Biochemist: What strikes me about this site is how much positive charge it carries. Arginines and a lysine crowd a helix and the loop leading into it, with serine, threonine and asparagine between them and only small greasy patches nearby. A binder has to answer the charge, satisfy the polar groups and still find something to press against. The target is the beta-lactamase hydrolase-like protein phosphatase-like domain-containing protein from unclassified Candidatus Tokpelaia, and the binder is a minibinder of 90 residues.
Target sequence: MNIRECGEGIHISGQISVADLPTLSQAGIRTVICNRPDMEVEEQLDFAHIQQAAAKYGITFHYIPVISASDITENNLNDMIAVLNKAERPLLAYCRSGTRSNRIFNLVKNTWKKNRLPFLPKHAIQTEDGR
Starting binder: DVQRELRRLLSRMIERARREARSPASKRFLERLEELRAGVERNPDRPFLRRAILELIDLSFEIDEDDPDFPIPAEDLDEIDRLFEELQRQ

Structure prediction before any mutation:
């Protein structure tokens, strides 16, 4: 499992497994966002199975599937914004390789920068004044 | 053939970067893409190609952060993801 740090307590990776959960817990991850649609491949660990295994570690899971980088919708962005405003950090977002999770995160971040509006309430994102 | 597909993707990304790169970050991205394609052209074995796709993923993360005005086309991200999947299979 290759985790890439994106600043502000946000991490991105490819597909995680149940075996990764102790390591994520030990690293202090409190929230996981699944950007990978269920059933992309036959042998995929579905979101619900990983979420169920994560319960004993106190890790909160959110399901915001992104089918492809070419199909990131306004609903995807709004769902991602809502979770990022409320979720406890550090957090991890994942998909197959991490590229979709990275793209949707950067789209959200760029939207906040352009608008400089209440998308970034201080209490929901601890690094608002620190970038 | 994964080598040929990866080389073709890199060539498409290089062609676009040659036309559109303006910042120091995007020009460095172009240089690293060219180095990566050269390596892929010389090395057909899957362990090397697997490392190459991981490097390309890292480069894609870097450029999205370093130059938000030079986003990688979504179709290129989708192809990177597909080749990653193919190279993870034995």
């Amino acid at each position: 499992m290759n985790i890439r740090e994106c600043g502000e307590g946000i991490h991105i990776s490819g597909q995680i497994s149940v075996a990764d959960l102790p390591t994520l817990s030990q690293a202090g991850i409190r929230t996981v966002i699944c950007n990978r649609p269920d059933m992309e491949v036959e042998e995929q660990l579905d979101f619900a199975h990983i979420q169920q295994a994560a319960a004993k570690y106190g890790i909160t899971f959110h399901y915001i599937p992104v089918i492809s980088a070419s199909d990131i919708t306004e609903n995807n962005l709004n769902d991602m914004i809502a979770v990022l405003n409320k979720a406890e950090r550090p957090l991890l977002a994942y998909c197959r390789s991490g590229t979709r999770s990275n793209r949707i995160f950067n789209l959200v971040k760029n939207t906040w920068k352009k608008n400089r509006l209440p998308f970034l309430p201080k209490h929901a994102i601890q690094t608002e004044d620190g970038r | 053939d994964v080598q040929r597909e990866l080389r073709r993707l890199l060539s498409r990304m290089i062609e676009r970067a040659r036309r559109e790169a303006r910042s120091p970050a995007s020009k460095r991205f172009l240089e690293r893409l060219e180095e990566l394609r050269a390596g892929v052209e010389r090395n057909p074995d899957r362990p090397f190609l697997r490392r190459a796709i991981l490097e390309l993923i890292d480069l894609s993360f870097e450029i999205d952060e370093d130059d938000p005005d030079f986003p990688i086309p979504a179709e290129d991200l989708d192809e990177i993801d597909r080749l990653f999947e193919e190279l993870q299979r034995q």

Structural biologist: One caution first: every structure and every binding effect we discuss is a prediction from computed models, not a measurement. In the starting model, two binder helices and the loop between them face the target. On the first helix, I57 and F61 lie against the target's T99, and D64 pairs with its R103. In the loop, the backbone of I72 hydrogen-bonds to R103. On the second helix, A74, L77 and D78 meet the target loop around A69, while D81, F84 and E85 gather around R96.

Biochemist: Start on the first helix, then. The change is E to A at position 65. What is the glutamate doing, and what follows?

Structural biologist: E65 only grazes the target's K109. With alanine the design ranks far worse, so the starting design remains the current lead. The binder is modelled in a different pose, where A65 makes slight contact with target N102. Alanine is shorter and uncharged, which may matter, but so faint an original contact doesn't explain so large a drop.

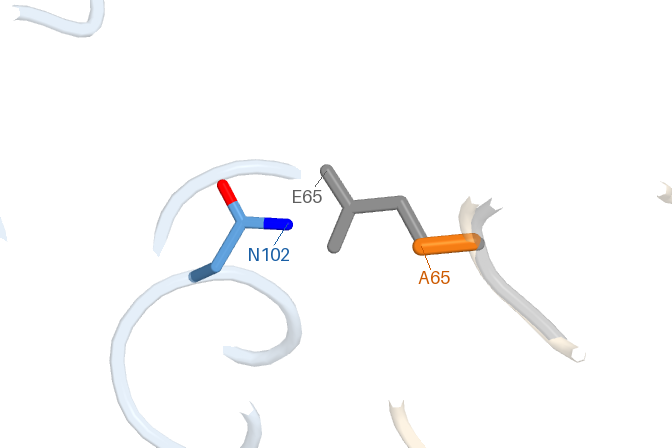
E to A at position 65, with the old side chain in gray, the new one in orange and target N102 in blue, the old binder laid onto the new pose. Only one of the repeated predictions is pictured each time, with dashes for its possible hydrogen bonds; some don't hold up in repeat predictions, and the text doesn't count them.

Biochemist: Next is the loop between the helices: I to W at position 72.

Structural biologist: I72 reaches the target through its backbone, which hydrogen-bonds to R103. The tryptophan variant is a far poorer predicted binder, and the lead stays put. The model finds no placement it can trust, so there are no new contacts to read. My inference is that the much larger aromatic side chain is hard to fit here.

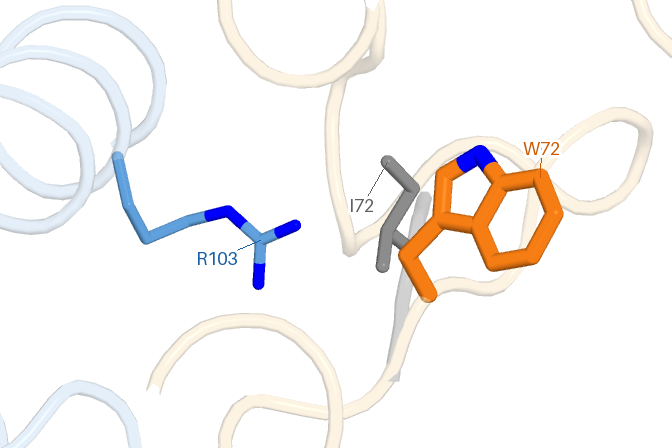
I to W at position 72, near target R103, with the variant laid onto the earlier design's pose.

Biochemist: Same loop, a little earlier: P to L at position 68. Does that proline touch anything?

Structural biologist: Just the edge of the target's N110. Computed binding goes down sharply with leucine, and the lead is unchanged. The pose shifts, L68 finds no lasting partner, and contacts elsewhere disappear: I57 against T99, D64 to N102, and the I72 backbone to R103. The damage therefore appears mostly away from the changed residue. Leucine's extra bulk may contribute, but the contacts don't show how.

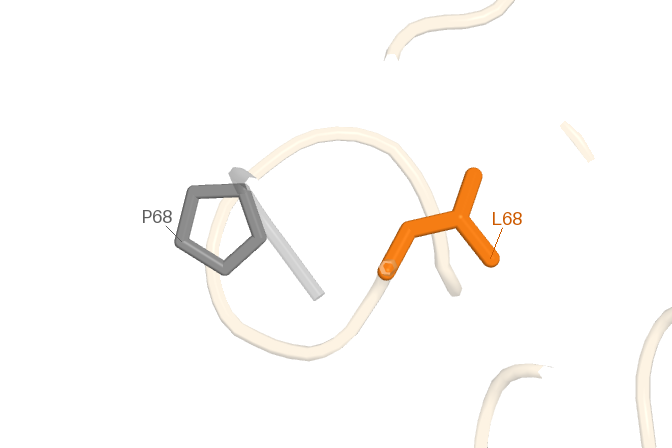
P to L at position 68, with the old binder laid onto the new pose and no target residue close enough to be drawn.

Biochemist: Back to position 65, still a glutamate in the lead. This round's change is E to P.

Structural biologist: The starting point is the same light touch on K109. The predicted effect is strongly negative, and glutamate stays. The pose differs again, this time with P65 resting against the target's R103. Like alanine, proline is shorter than glutamate and carries no charge, so either loss could be involved. A new contact with an arginine clearly doesn't rescue the design.

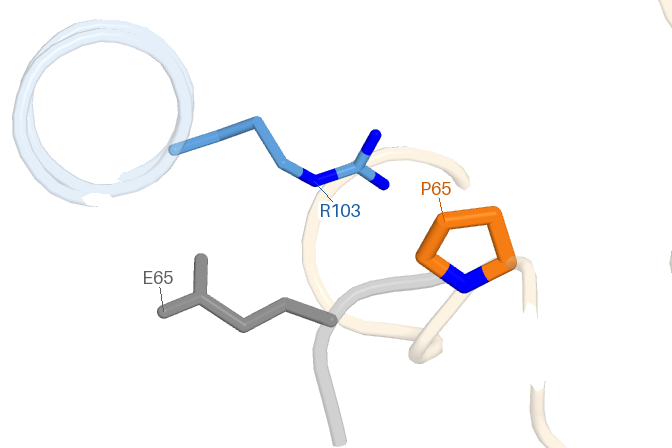
E to P at position 65, with target R103 and the old binder laid onto the new pose.

Biochemist: Now the second helix, with D to L at position 78. That aspartate looks busy.

Structural biologist: It is. D78 lies against the target's S68 and A69, and its side chain hydrogen-bonds to the backbone of A69 and S70 and to S70 itself. With leucine in its place, the design ranks far worse, and D78 is kept. No trustworthy placement of the complex emerges. The likely reason is polarity: leucine's side chain cannot make hydrogen bonds, so it cannot replace what aspartate does at this loop.

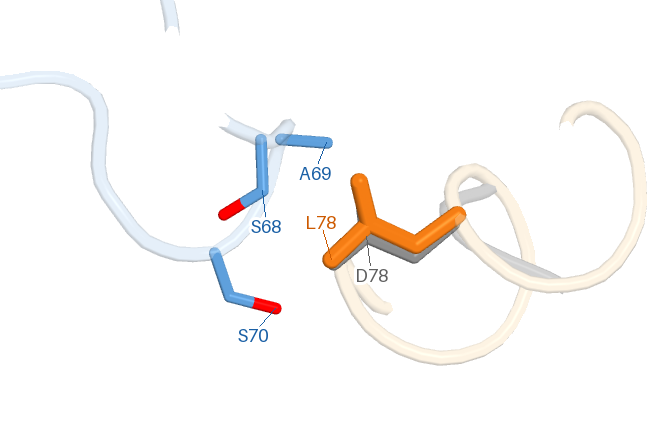
D to L at position 78, beside target S68, A69 and S70, with the variant laid onto the earlier design's pose.

Biochemist: One turn earlier on that helix, the change is A to L at position 74.

Structural biologist: A74 sits snugly against A69 and S70 of the target. Leucine here makes a far poorer predicted binder, so the alanine remains in the lead. Once more the model doesn't settle on a pose. I infer a problem of size, since leucine is considerably bulkier and the alanine already lies close to the target loop.

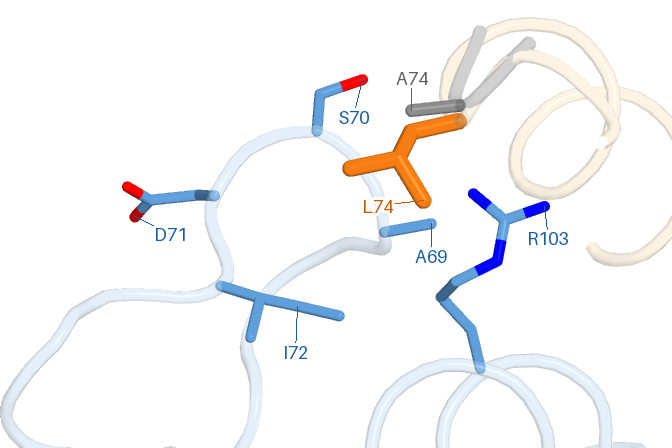
A to L at position 74, with the target's A69, S70, D71, I72 and R103, the variant laid onto the earlier design's pose.

Biochemist: Further along the helix, near the arginines, we have F to Y at position 84.

Structural biologist: F84 lies against the target's R96 and S97. With tyrosine the design ranks better, and Y84 is carried forward in a new current lead. The listed contacts are the same as before, R96 and S97, so they don't account for the gain by themselves. A plausible reading is that tyrosine keeps the aromatic ring and adds a polar hydroxyl, which suits a charged and polar neighborhood.

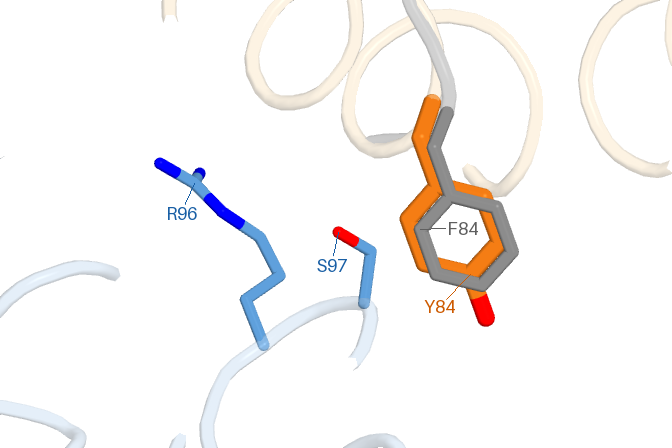
F to Y at position 84, next to target R96 and S97.

Biochemist: Keeping Y84, the next round goes to the other aromatic residue on this face: F to S at position 61. What does the phenylalanine hold?

Structural biologist: Quite a lot: it rests against R4, G98, T99 and N102 of the target. Even so, the predicted effect of serine is positive, and the current lead now carries both S61 and Y84. S61 keeps only R4. Elsewhere, E65 gains a salt bridge with K109, while D64 loses its hydrogen bond to N102. Perhaps a small polar side chain simply sits more easily among polar and charged neighbors, but the contact changes point both ways.

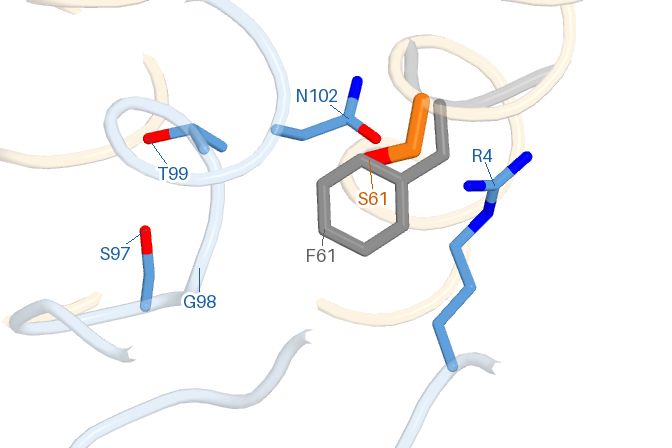
F to S at position 61, with target R4, S97, G98, T99 and N102.

Biochemist: What about a residue that faces away? The change is D to S at position 58.

Structural biologist: D58 has no lasting contact with the target. Still, computed binding goes down by a large margin, and the lead keeps its aspartate. The model no longer offers a dependable pose. Serine removes a negative charge, but nothing at the interface explains why that should cost so much here.

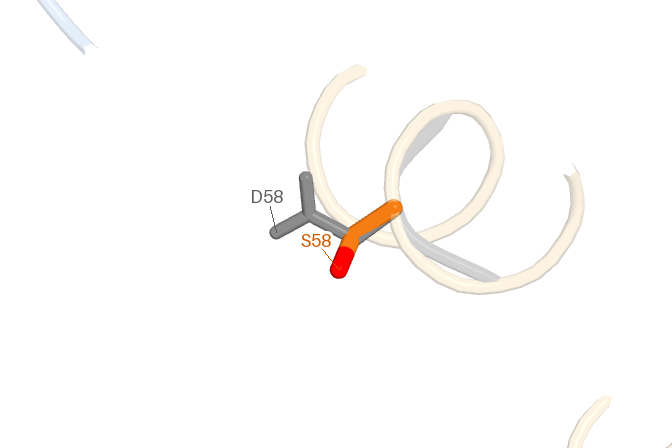
D to S at position 58, with the variant laid onto the earlier design's pose and no target residue close enough to be drawn.

Biochemist: Then D to A at position 64, an aspartate that does face the target.

Structural biologist: In the current lead, D64 forms a salt bridge with the target's R103. Alanine ranks far worse, and D64 stays. A64 merely brushes N102 and N106. Two other links vanish as well: the salt bridge from E65 to R4 and the hydrogen bond from the I72 backbone to R103. The simplest inference is charge, because alanine leaves R103 without its acidic partner.

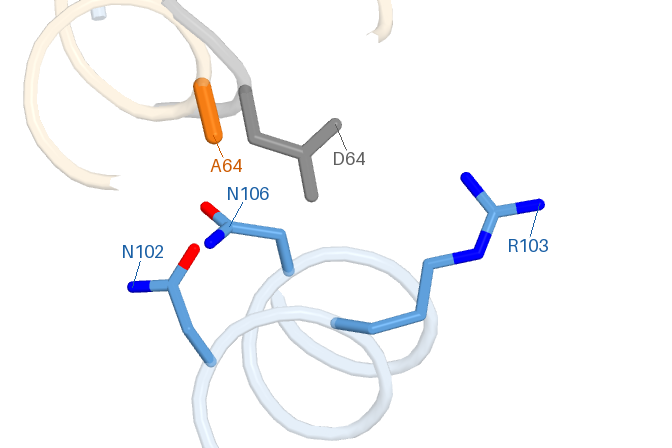
D to A at position 64, with target N102, R103 and N106.

Biochemist: Returning to the loop, the change is P to V at position 71.

Structural biologist: P71 makes only marginal contact with R103. The valine variant is a far poorer predicted binder, and proline is retained. Its modelled pose cannot be relied on, so I wouldn't read any contacts from it. With so little contact to begin with, the interface doesn't explain the drop.

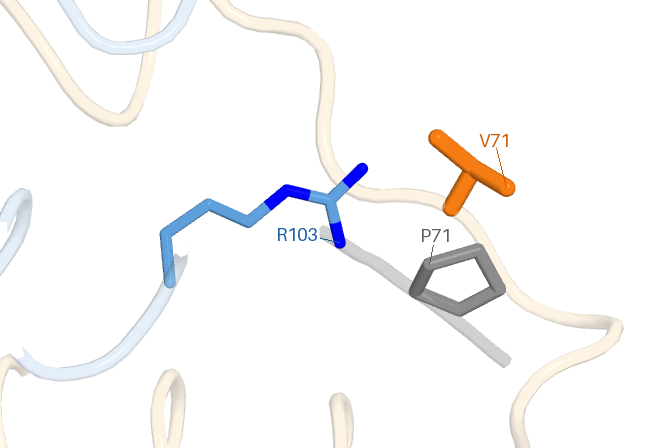
P to V at position 71, near target R103.

Biochemist: And right at the start of the chain, D to G at position 1?

Structural biologist: D1 has no steady contact with the target, and neither does G1. The predicted effect is close to nil, so the lead doesn't change. The model does add a hydrogen bond from the S61 backbone to N102, yet the ranking hardly responds. A residue this detached from the interface can plausibly lose its charge at little cost.

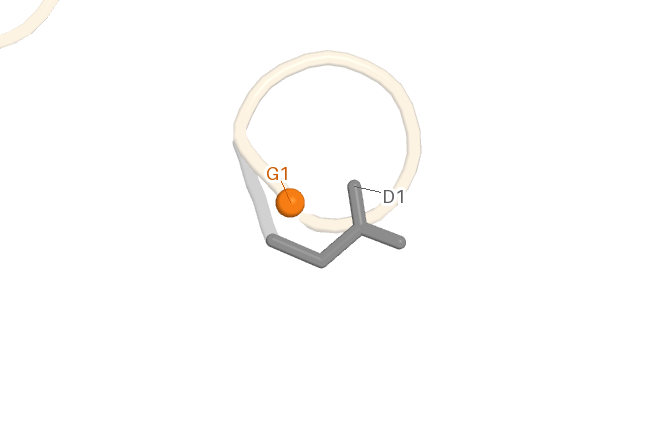
D to G at position 1, with no target residue close enough to be drawn.

Biochemist: Position 71 again, now P to K. It would put a positive charge near an arginine.

Structural biologist: The proline it replaces is the one just grazing R103. Lysine ranks far worse, and P71 holds its place. As with valine, the model gives no pose worth trusting. Adding positive charge beside R103 is unfavorable in principle, which may contribute, though valine's similar failure shows that charge cannot be the whole story.

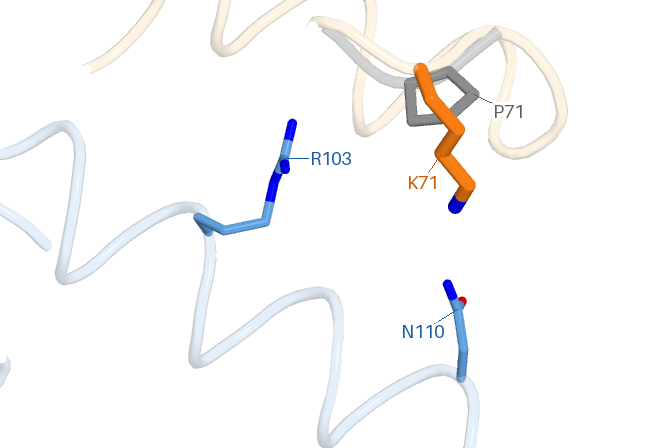
P to K at position 71, with target R103 and N110, the variant laid onto the earlier design's pose.

Biochemist: Position 65 has a different role now that S61 is in the lead. How does E to L do there?

Structural biologist: In this background E65 makes salt bridges with the target's R4 and K109. Replacing it with leucine leaves computed binding about level, so the lead keeps glutamate. L65 rests against the target's C6 instead. A greasy contact may be making up for the lost charge pairs. Leucine is also longer than alanine or proline, but those were tried before S61 and Y84 came in, so the comparison isn't clean.

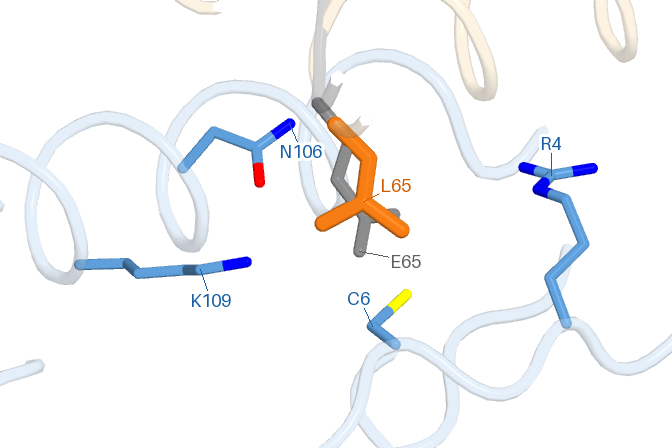
E to L at position 65, with target R4, C6, N106 and K109.

Biochemist: One more substitution at position 71, this time P to A.

Structural biologist: The original contact is that same slight one with R103, and A71 preserves it. The variant ranks about the same, so the lead stands. The salt bridge from E65 to K109 drops out of the model without a visible penalty. Taken with valine and lysine, this suggests that a compact side chain is tolerated here and a branched or long one is not.

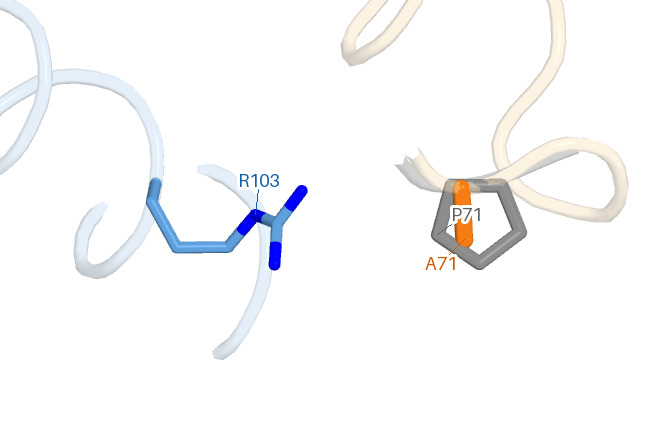
P to A at position 71, near target R103.

Biochemist: Finally, the greasy residue on the first helix: I to T at position 57.

Structural biologist: I57 lies against the target's T99. Threonine is a poorer predicted binder, by a plain margin rather than a drastic one, and I57 stays. T57 makes only light contact with S97 and T99. The S61 backbone gains a hydrogen bond to N102, but that doesn't offset the loss. Threonine is smaller and more polar, so it probably gives up useful greasy contact.

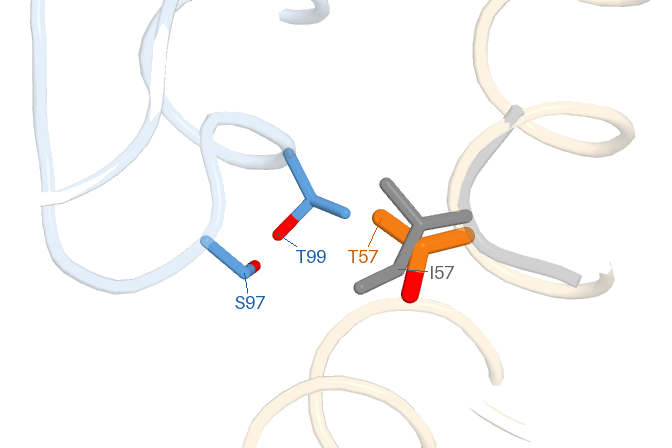
I to T at position 57, with target S97 and T99.

Biochemist: So which design comes out on top?

Structural biologist: The one carrying F to S at position 61 and F to Y at position 84. It ranks far better than the starting design, and its modelled interface is confident.
Final binder: DVQRELRRLLSRMIERARREARSPASKRFLERLEELRAGVERNPDRPFLRRAILELIDLSSEIDEDDPDFPIPAEDLDEIDRLYEELQRQ

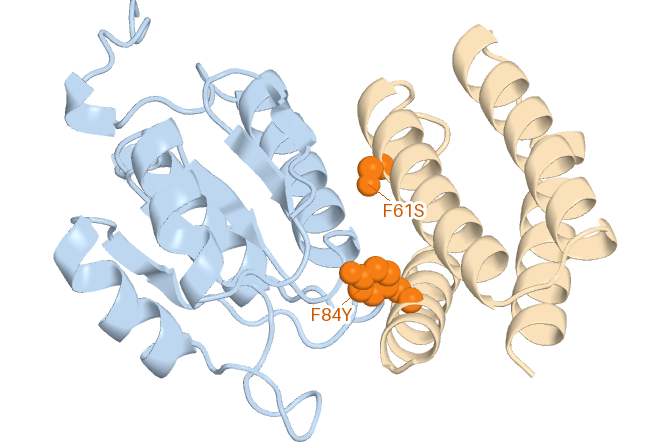
The whole final complex, with the target in pale blue, the binder in pale orange, and the changed side chains S61 and Y84 as orange spheres.

Biochemist: What, then, does this target want from a binder?

Structural biologist: The predictions favor acidic side chains placed to meet its positive charge. D64 faces R103, and losing it is costly. D81 and E85 pair with the arginines around R96, though neither was varied, so their importance is inferred from contacts alone. D78 should stay able to hydrogen-bond with the loop from S68 to S70, where leucine fails.

Between those anchors, fit matters. Position 74 favors a small residue against A69 and S70. Position 57 favors a greasy one against T99. Position 84 favors an aromatic ring with a hydroxyl beside R96 and S97, and position 61 favors small, polar serine over phenylalanine, despite fewer contacts.

In the loop, avoid tryptophan at 72, leucine at 68, and valine or lysine at 71, where alanine is tolerated. Position 65 is less settled: alanine and proline do badly in the starting design, yet leucine matches glutamate in the later one. Leave D58 alone too, even though its contacts don't say why. The broader lesson is that more contact isn't automatically better: the predictions favor matching charge, polarity and size to each neighbor.